# Designing a minibinder against Alicyclobacillus RPN8/RPN11

This site asks a binder to cover exposed aliphatic and aromatic side chains while accommodating the histidines and charged residues among them. Burying nonpolar surface is generally favorable, but a polar group that gives up its water needs a new partner. The target is the Alicyclobacillus proteasome lid subunit RPN8/RPN11, which contains a Jab1/MPN metalloenzyme (JAMM) motif. All structures and binding effects here are computed, and none is measured.

Target sequence: MILWNNVAEPNWWKYISSNVLYYLCSNFPRESAGFLVRDLNGEVCFFPIPVFSSSDHFYWDVEKFVPLLYFFHKEKYEIMATVHSHIGDKAPAQMSTADHLLHEWASFHVLVSISHSRSTEYFVKFYSSQEFIFNNKL

Starting binder sequence: SKLMKFMIKFKKELEKYSDDGEDEIILKIKTLIDIFEMFLKTDDKEMKQFLLSLLEKLLKRMYEKYGNKLVGELYEIVKKMKKKQ

Folding the sequences together gives this model.
């Protein structure tokens, strides 16, 4: 399986990370997700998505995320990244096959791995994908 | 309708992959089905056009990646529907 490129932390992460981490960690032990977008003022905003997860998978709720995509399209917000959490004591070496669906929505991805034992213990990884990416003009 | 017939064929094809399937293909087909269902349910014309554009892009990418004949046929149907509004 071809890996997504693990990349350095982007400059904008520090301005939004507290909001993102609060949401993801508050959903522990459920995995959760959202979009990071840039509004017309250039500000980075976080839009959480309720997700359904089974033991080792989560599914993006189409009835929730598609209306957000429509909203971003109408407002001309730029999708900068997807964000989602995994429950695990270490970062996975590879994005899962299910995670490959995420590149349809953005070219940049934030993965937050939250410890099994403590929801306040986490680490963050950043990835870019080689395959672009729905968030272009419709 | 013609679209409903194709969605039934997709659901049957998905059942064939459930035990051996690549999770990516299965997730993409489930996503397509859900988006088609949203298209059928909404009365908002602007939302319908957005959904057709979304379906068109996803189907184009799936056809380029997998070459599936049913995906290609559905892609052409969606393109025609998008042009009619």
């Amino acid at each position: 399986m071809i890996l997504w490129n693990n990349v350095a932390e982007p400059n904008w992460w520090k301005y939004i990370s507290s909001n993102v981490l609060y949401y993801l960690c508050s959903n522990f032990p459920r995995e959760s997700a959202g979009f990071l977008v840039r509004d017309l003022n250039g500000e980075v905003c976080f839009f959480p998505i309720p997700v359904f997860s089974s033991s080792d998978h989560f599914y993006w709720d189409v009835e929730k995320f598609v209306p957000l995509l429509y909203f971003f399209h109408k407002e001309k917000y730029e999708i900068m990244a997807t964000v989602h959490s995994h429950i695990g004591d270490k970062a996975p070496a590879q994005m899962s096959t299910a995670d490959h669906l995420l590149h349809e929505w953005a070219s940049f991805h934030v993965l937050v791995s939250i410890s099994h034992s403590r929801s306040t213990e986490y680490f963050v990884k950043f990835y870019s994908s080689q395959e672009f990416i729905f968030n272009n003009k419709l | 309708s013609k679209l409903m017939k194709f969605m039934i064929k997709f659901k049957k094809e998905l059942e064939k992959y459930s035990d051996d399937g690549e999770d990516e293909i299965i997730l993409k087909i489930k996503t397509l089905i859900d988006i088609f269902e949203m298209f059928l349910k909404t009365d908002d014309k602007e939302m319908k056009q957005f959904l057709l554009s979304l379906l068109e892009k996803l189907l184009k990418r799936m056809y380029e990646k997998y070459g599936n004949k049913l995906v290609g046929e559905l892609y052409e149907i969606v393109k025609k529907m998008k042009k009619k509004q």

The 85-residue binder meets the target through helices 2 and 3. Each design adds mutations to the current lead, initially the starting binder, and is compared with it.

## The H100 and Y70 edges

Introduced into the current lead, E24L and E46D produce no net change in predicted binding. In binder helix 2, L24 keeps the glutamate's contact with target H100 and adds L101. In helix 3, the shorter D46 only grazes target Y70. Either both changes matter little or they cancel, and neither is kept.

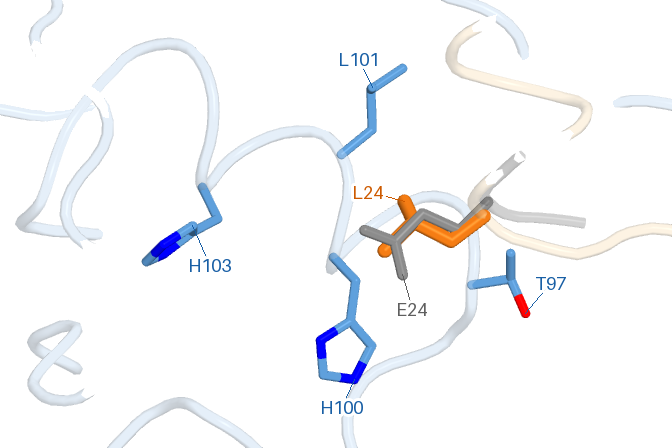
E24L beside target T97, H100, L101 and H103, with the old side chain gray, the new one orange and target residues blue. Each close-up shows one of several predicted models, with close polar atoms joined by dashes; only those that persist from model to model count as bonds in the text.

## Helix 3 and the surface around W105

Relative to the current lead, L51R, S53G and L58I seem to strongly disfavor complex formation in the prediction. All lie in helix 3. R51 brings a charged side chain against nonpolar target V66, G53 loses a faint contact with target L138, and I58 trades target E104 for L101 and W105. Binder K28 also loses its salt bridge to E104. Glycine and β-branched isoleucine both suit helices less well than the residues they replace, which may contribute.

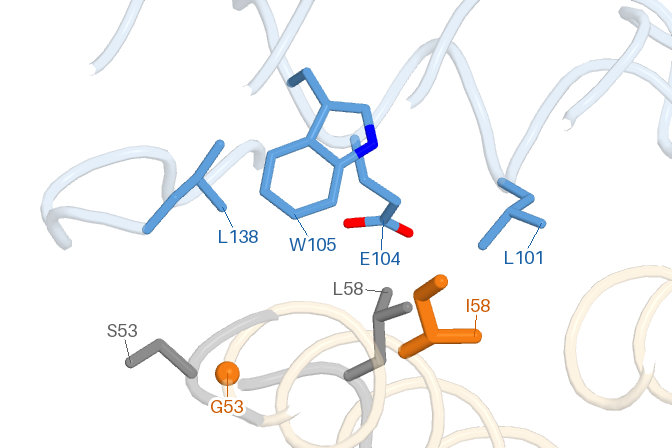
L58I and S53G with target L101, E104, W105 and L138.

The predicted binding outlook for I35K, L54I and R61K is strongly negative. Binder R61 forms salt bridges with target E104 and E131 and hydrogen bonds with H103 and the F132 backbone, whereas K61 merely rests against I133. Lysine keeps the charge but lacks the broad guanidinium group that can serve several partners. The pose also shifts, with K35 meeting target V62 and I54 leaving V66 for W105 and F134, so the loss cannot be assigned to R61K alone.

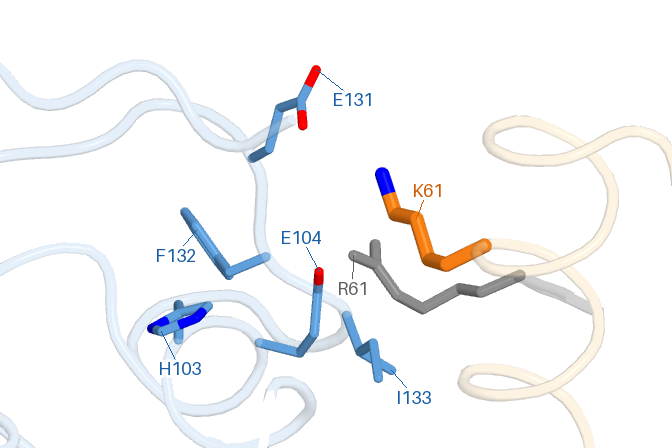
R61K with target H103, E104, E131, F132 and I133.

## Contacts across both helices

Adding K28D, E46K and L51R produces a large loss in predicted binding. The model cannot place this binder reliably, so only the old contacts offer clues. Binder K28 lies on target L101 and pairs with E104, and a short, acidic aspartate would plausibly do neither. The other mutations put positive charges where the lead meets target Y70 and V66.

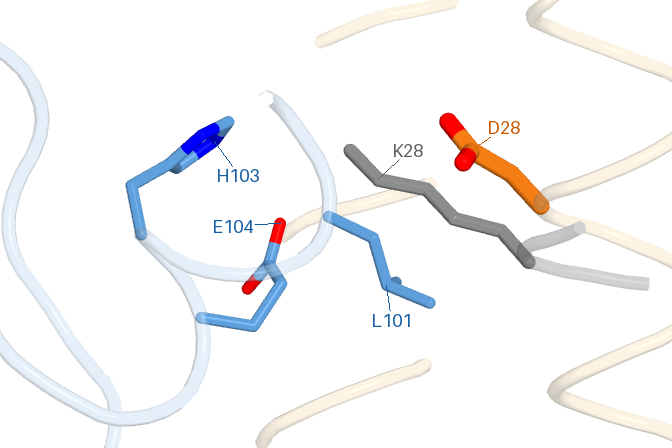
K28D laid onto the earlier design's pose, with target L101, H103 and E104.

Compared with the lead, T31V and L54Y are predicted to disfavor complex formation. V31 moves from target W105 to V62 and L101. Y54 extends the leucine's contact with target V66 to F65, L69 and W105 and hydrogen bonds to the L101 backbone. However, the pose shifts and binder F50 loses target F134 and L138. The larger ring may gain its contacts at its neighbor's expense.

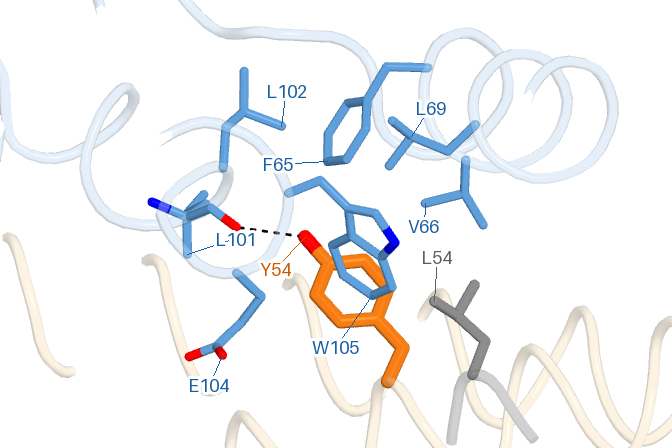
L54Y with target F65, V66, L69, L101 and W105.

For E24H, E46R and F50P, the computed outlook is strongly negative. No dependable pose emerges. In the lead, binder F50 spans target L69, Y70, H73, F134 and L138. Proline removes that ring and disrupts helical hydrogen bonding, making it a likely culprit, though the mutations facing target H100 and Y70 may share the cost.

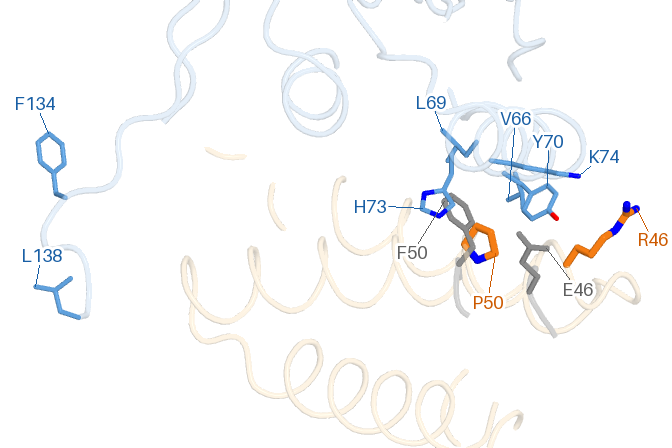
F50P and E46R with target L69, Y70, H73, K74, F134 and L138.

## The region around E104 and F134

In the current lead, I35A, R61E and K65R produce a loss in predicted binding. E61 replaces the arginine's polar network with a negative charge close to target E104, where repulsion is expected. A35 and R65 lose the light contacts their predecessors make with target V62 and V66, and with E131, respectively. The pose shifts, and new hydrogen bonds from binder D23 to target H57 and Y59 apparently do not compensate.

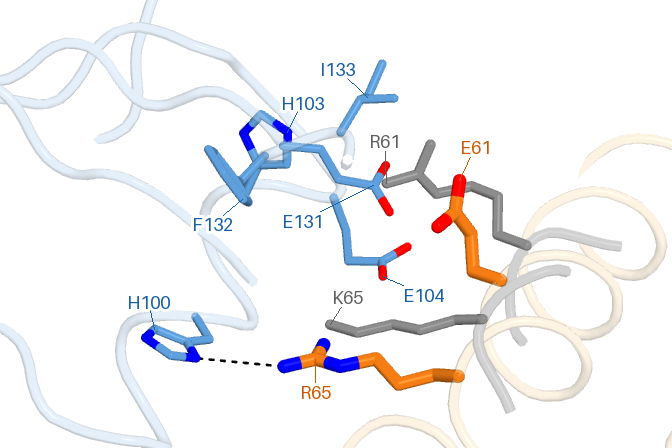
R61E and K65R with target H103, E104, E131 and F132.

Relative to the lead, M47Y and K57F seem to favor complex formation in the model. Y47 keeps the methionine's contact with target Y70, now offering an aromatic ring. Binder K57 touches only target L138, while F57 lies against E104, W105 and F134, and binder L54 also gains W105. A phenyl ring plausibly suits these aromatic neighbors better than a flexible, charged lysine, although the two mutations are not tested separately. Both are carried forward in the new lead.

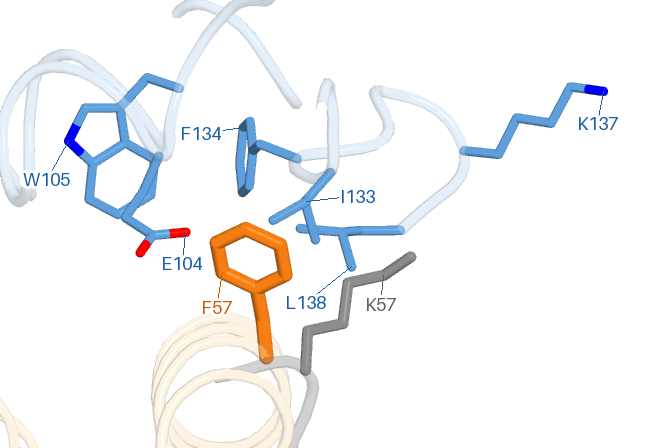
K57F with target E104, W105, F134 and L138.

## The aromatic surface from Y70 to W105

The predicted outlook for K28Q, T31F and F50V is strongly negative. Q28 retains target L101 but loses the salt bridge to E104. The smaller V50 keeps target Y70 and H73 but no longer reaches L69. F31 finds target W60, V62 and F65, yet this added packing does not rescue the combination.

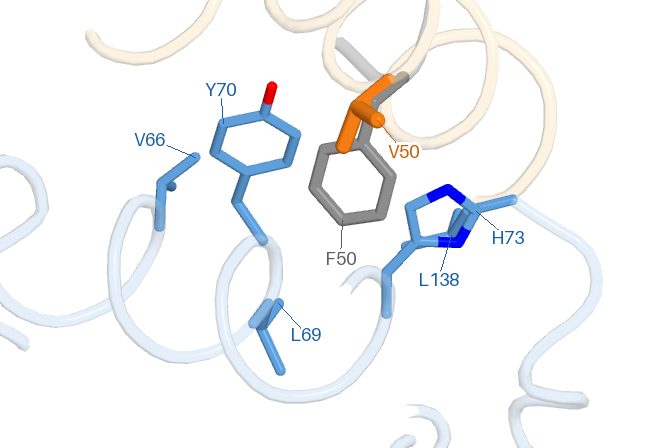
F50V with target V66, L69, Y70, H73 and L138.

Introducing Y47S, L51A and F57L produces a large loss in computed binding. The binder's placement becomes too uncertain to read contacts from. All three side chains shrink, removing the rings that cover target Y70 and the W105/F134 pair and trimming a residue near V66. Lost nonpolar coverage is a reasonable inference.

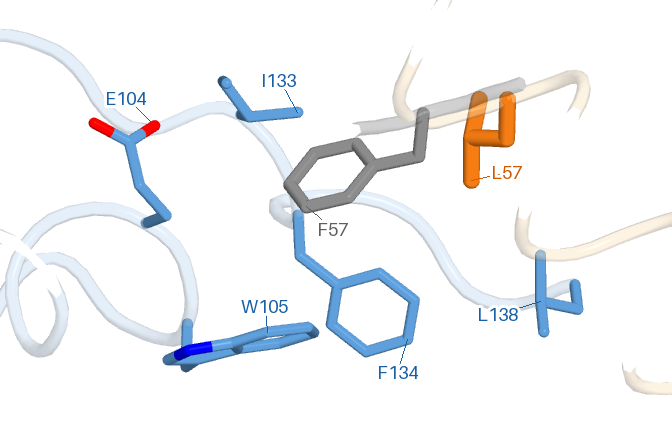
F57L with target E104, W105, I133, F134 and L138.

Against the current lead, E22V, E24D and Y47E are predicted to disfavor complex formation. Binder loop position 22 has no stable target contact with either side chain. The shorter D24 loses the glutamate's hydrogen bond to target H100. E47 still touches target Y70 and adds a hydrogen bond through its backbone, but a carboxylate may cover that ring less favorably than tyrosine does.

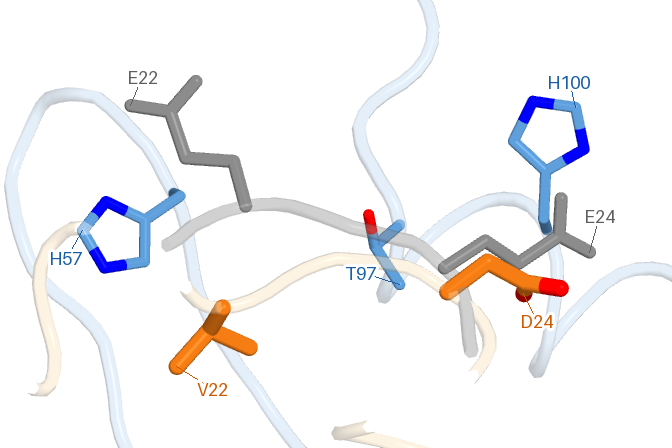
E24D and E22V with target H57, T97 and H100.

## Helix 3 against V66 and L69

For F50H, L54R and L58M, the modelled binding outlook is strongly negative. H50 keeps target Y70 but loses L69 and H73. R54 keeps target W105 but loses V66 and L69, and M58 only brushes W105 and its neighbors. The pose shifts, and binder F57 loses target E104 and W105. Polar side chains seem poorly matched to this nonpolar stretch.

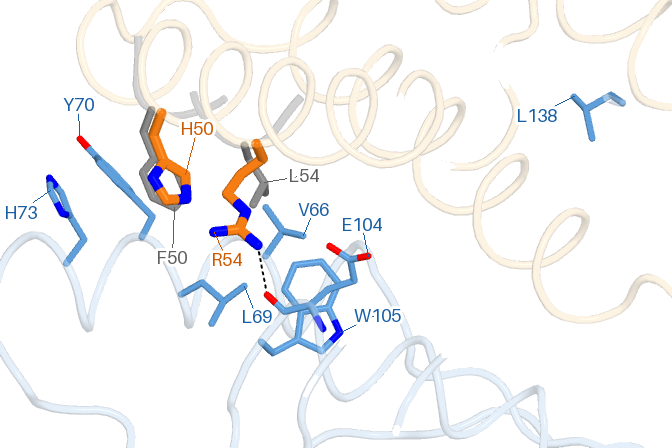
F50H and L54R with target V66, L69, Y70, H73 and W105.

Placed in the lead, Y47D and L54W produce a loss in predicted binding. D47 gains hydrogen bonds to target Y70 and H73 and a salt bridge to K74, while W54 touches the same target residues as leucine: V66, L69 and W105. The pose shifts, however, breaking the bonds from binder E24 to target H100 and from binder K28 to target E104. The bulky indole may displace the binder, and the aspartate's new bonds may not repay the loss of the tyrosine ring.

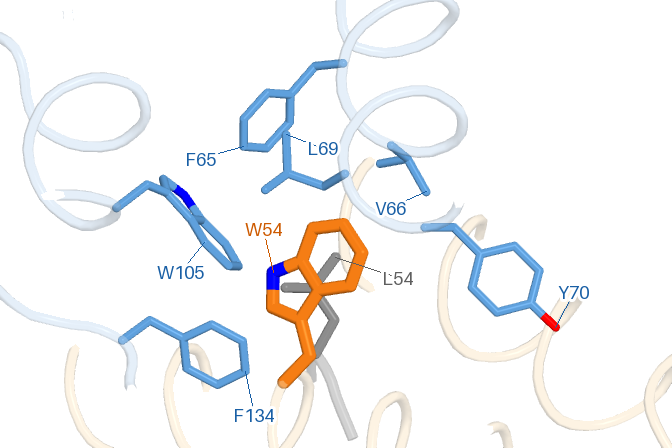
L54W with target F65, V66, L69, Y70, W105 and F134.

Relative to the current lead, E46K, L54Y and R61K seem to disfavor the computed complex. K46 largely withdraws from target Y70, and K61 loses the salt bridge to target E104. Y54 gives up target L69, gains F134 and hydrogen bonds to W105, but binder F57 and L58 both lose W105. Again, a larger residue at position 54 appears to disturb its neighbors.

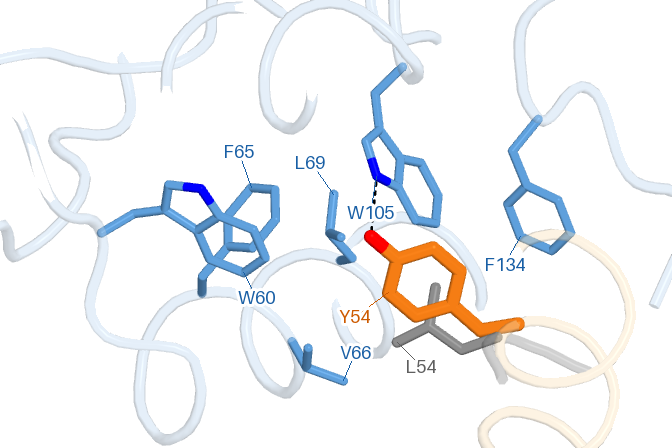
L54Y with target V66, L69, W105 and F134.

## Helix 2 against H100 and L101

The predicted outlook for L14V and E24V is neutral. Position 14, in binder helix 1, stays clear of the interface. V24 gives up the hydrogen bond to target H100 but packs against H100 and T97. Together with the earlier E24L design, this suggests that nonpolar contact can stand in for glutamate here. The lead is unchanged.

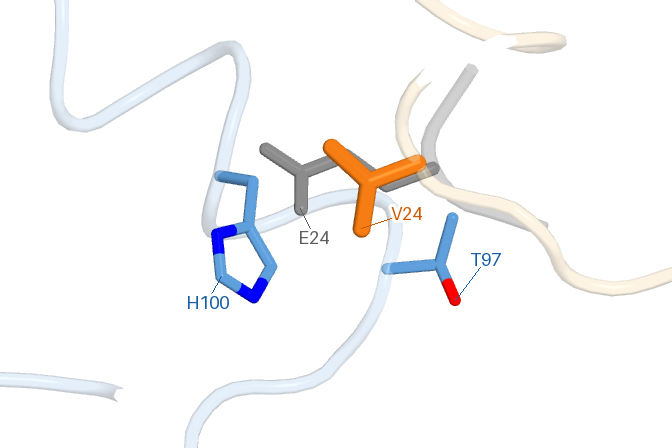
E24V with target T97 and H100.

Introduced into the current lead, K28Y, K30E and D34E produce a gain in predicted binding. Y28 keeps the packing on target L101 and E104 and replaces the lysine's salt bridge with hydrogen bonds to E104 and the H100 backbone. Binder K65 now forms a salt bridge with E104. E30 makes no lasting target contact, and E34 touches target V62 as the aspartate does. The contacts point to tyrosine, which offers both a ring and a hydroxyl, but its effect is not isolated. All three mutations are kept.

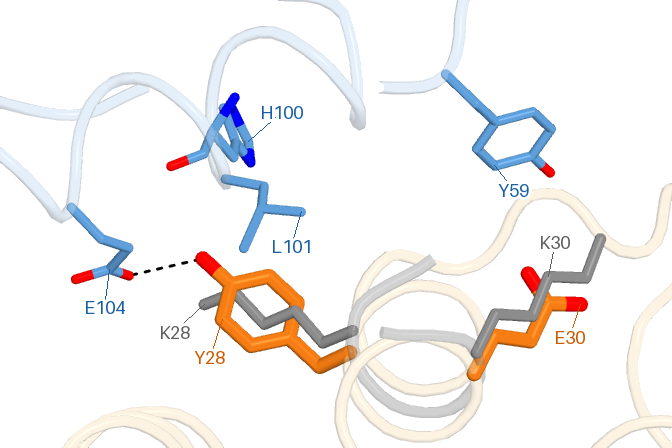
K28Y and K30E with target Y59, H100, L101 and E104.

## The resulting interface

The best design overall carries K28Y, K30E, D34E, M47Y and K57F. It is predicted to bind better than the starting binder, with a confidently modelled interface.

Final binder sequence: SKLMKFMIKFKKELEKYSDDGEDEIILYIETLIEIFEMFLKTDDKEYKQFLLSLLEFLLKRMYEKYGNKLVGELYEIVKKMKKKQ

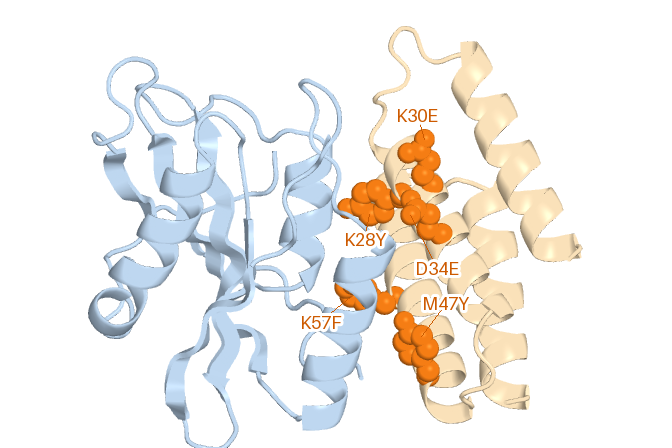
The final complex, with the target pale blue, the binder pale orange and side chains that differ from the start as orange spheres.

## What the target wants from a binder

The predictions favor a nonpolar, aromatic face on binder helix 3: Y47 against target Y70, F50 across L69, Y70 and H73, and F57 against W105 and F134. Between them, position 54 fares best as leucine, covering target V66, L69 and W105. On helix 2, they favor a side chain at position 28 that both covers target L101 and bonds to E104, as tyrosine does. Binder R61 and K65 supply positive charge beside target E104, with R61 also reaching E131. Position 24 tolerates glutamate, leucine or valine.

Because mutations come in groups, the cautions are inferences too. The predictions argue against shrinking or charging the helix 3 aromatics, putting bulky rings or arginine at position 54, replacing R61, placing acids beside target E104, and introducing proline or glycine into helix 3. They favor added contacts only where the surrounding packing and polar bonds largely survive.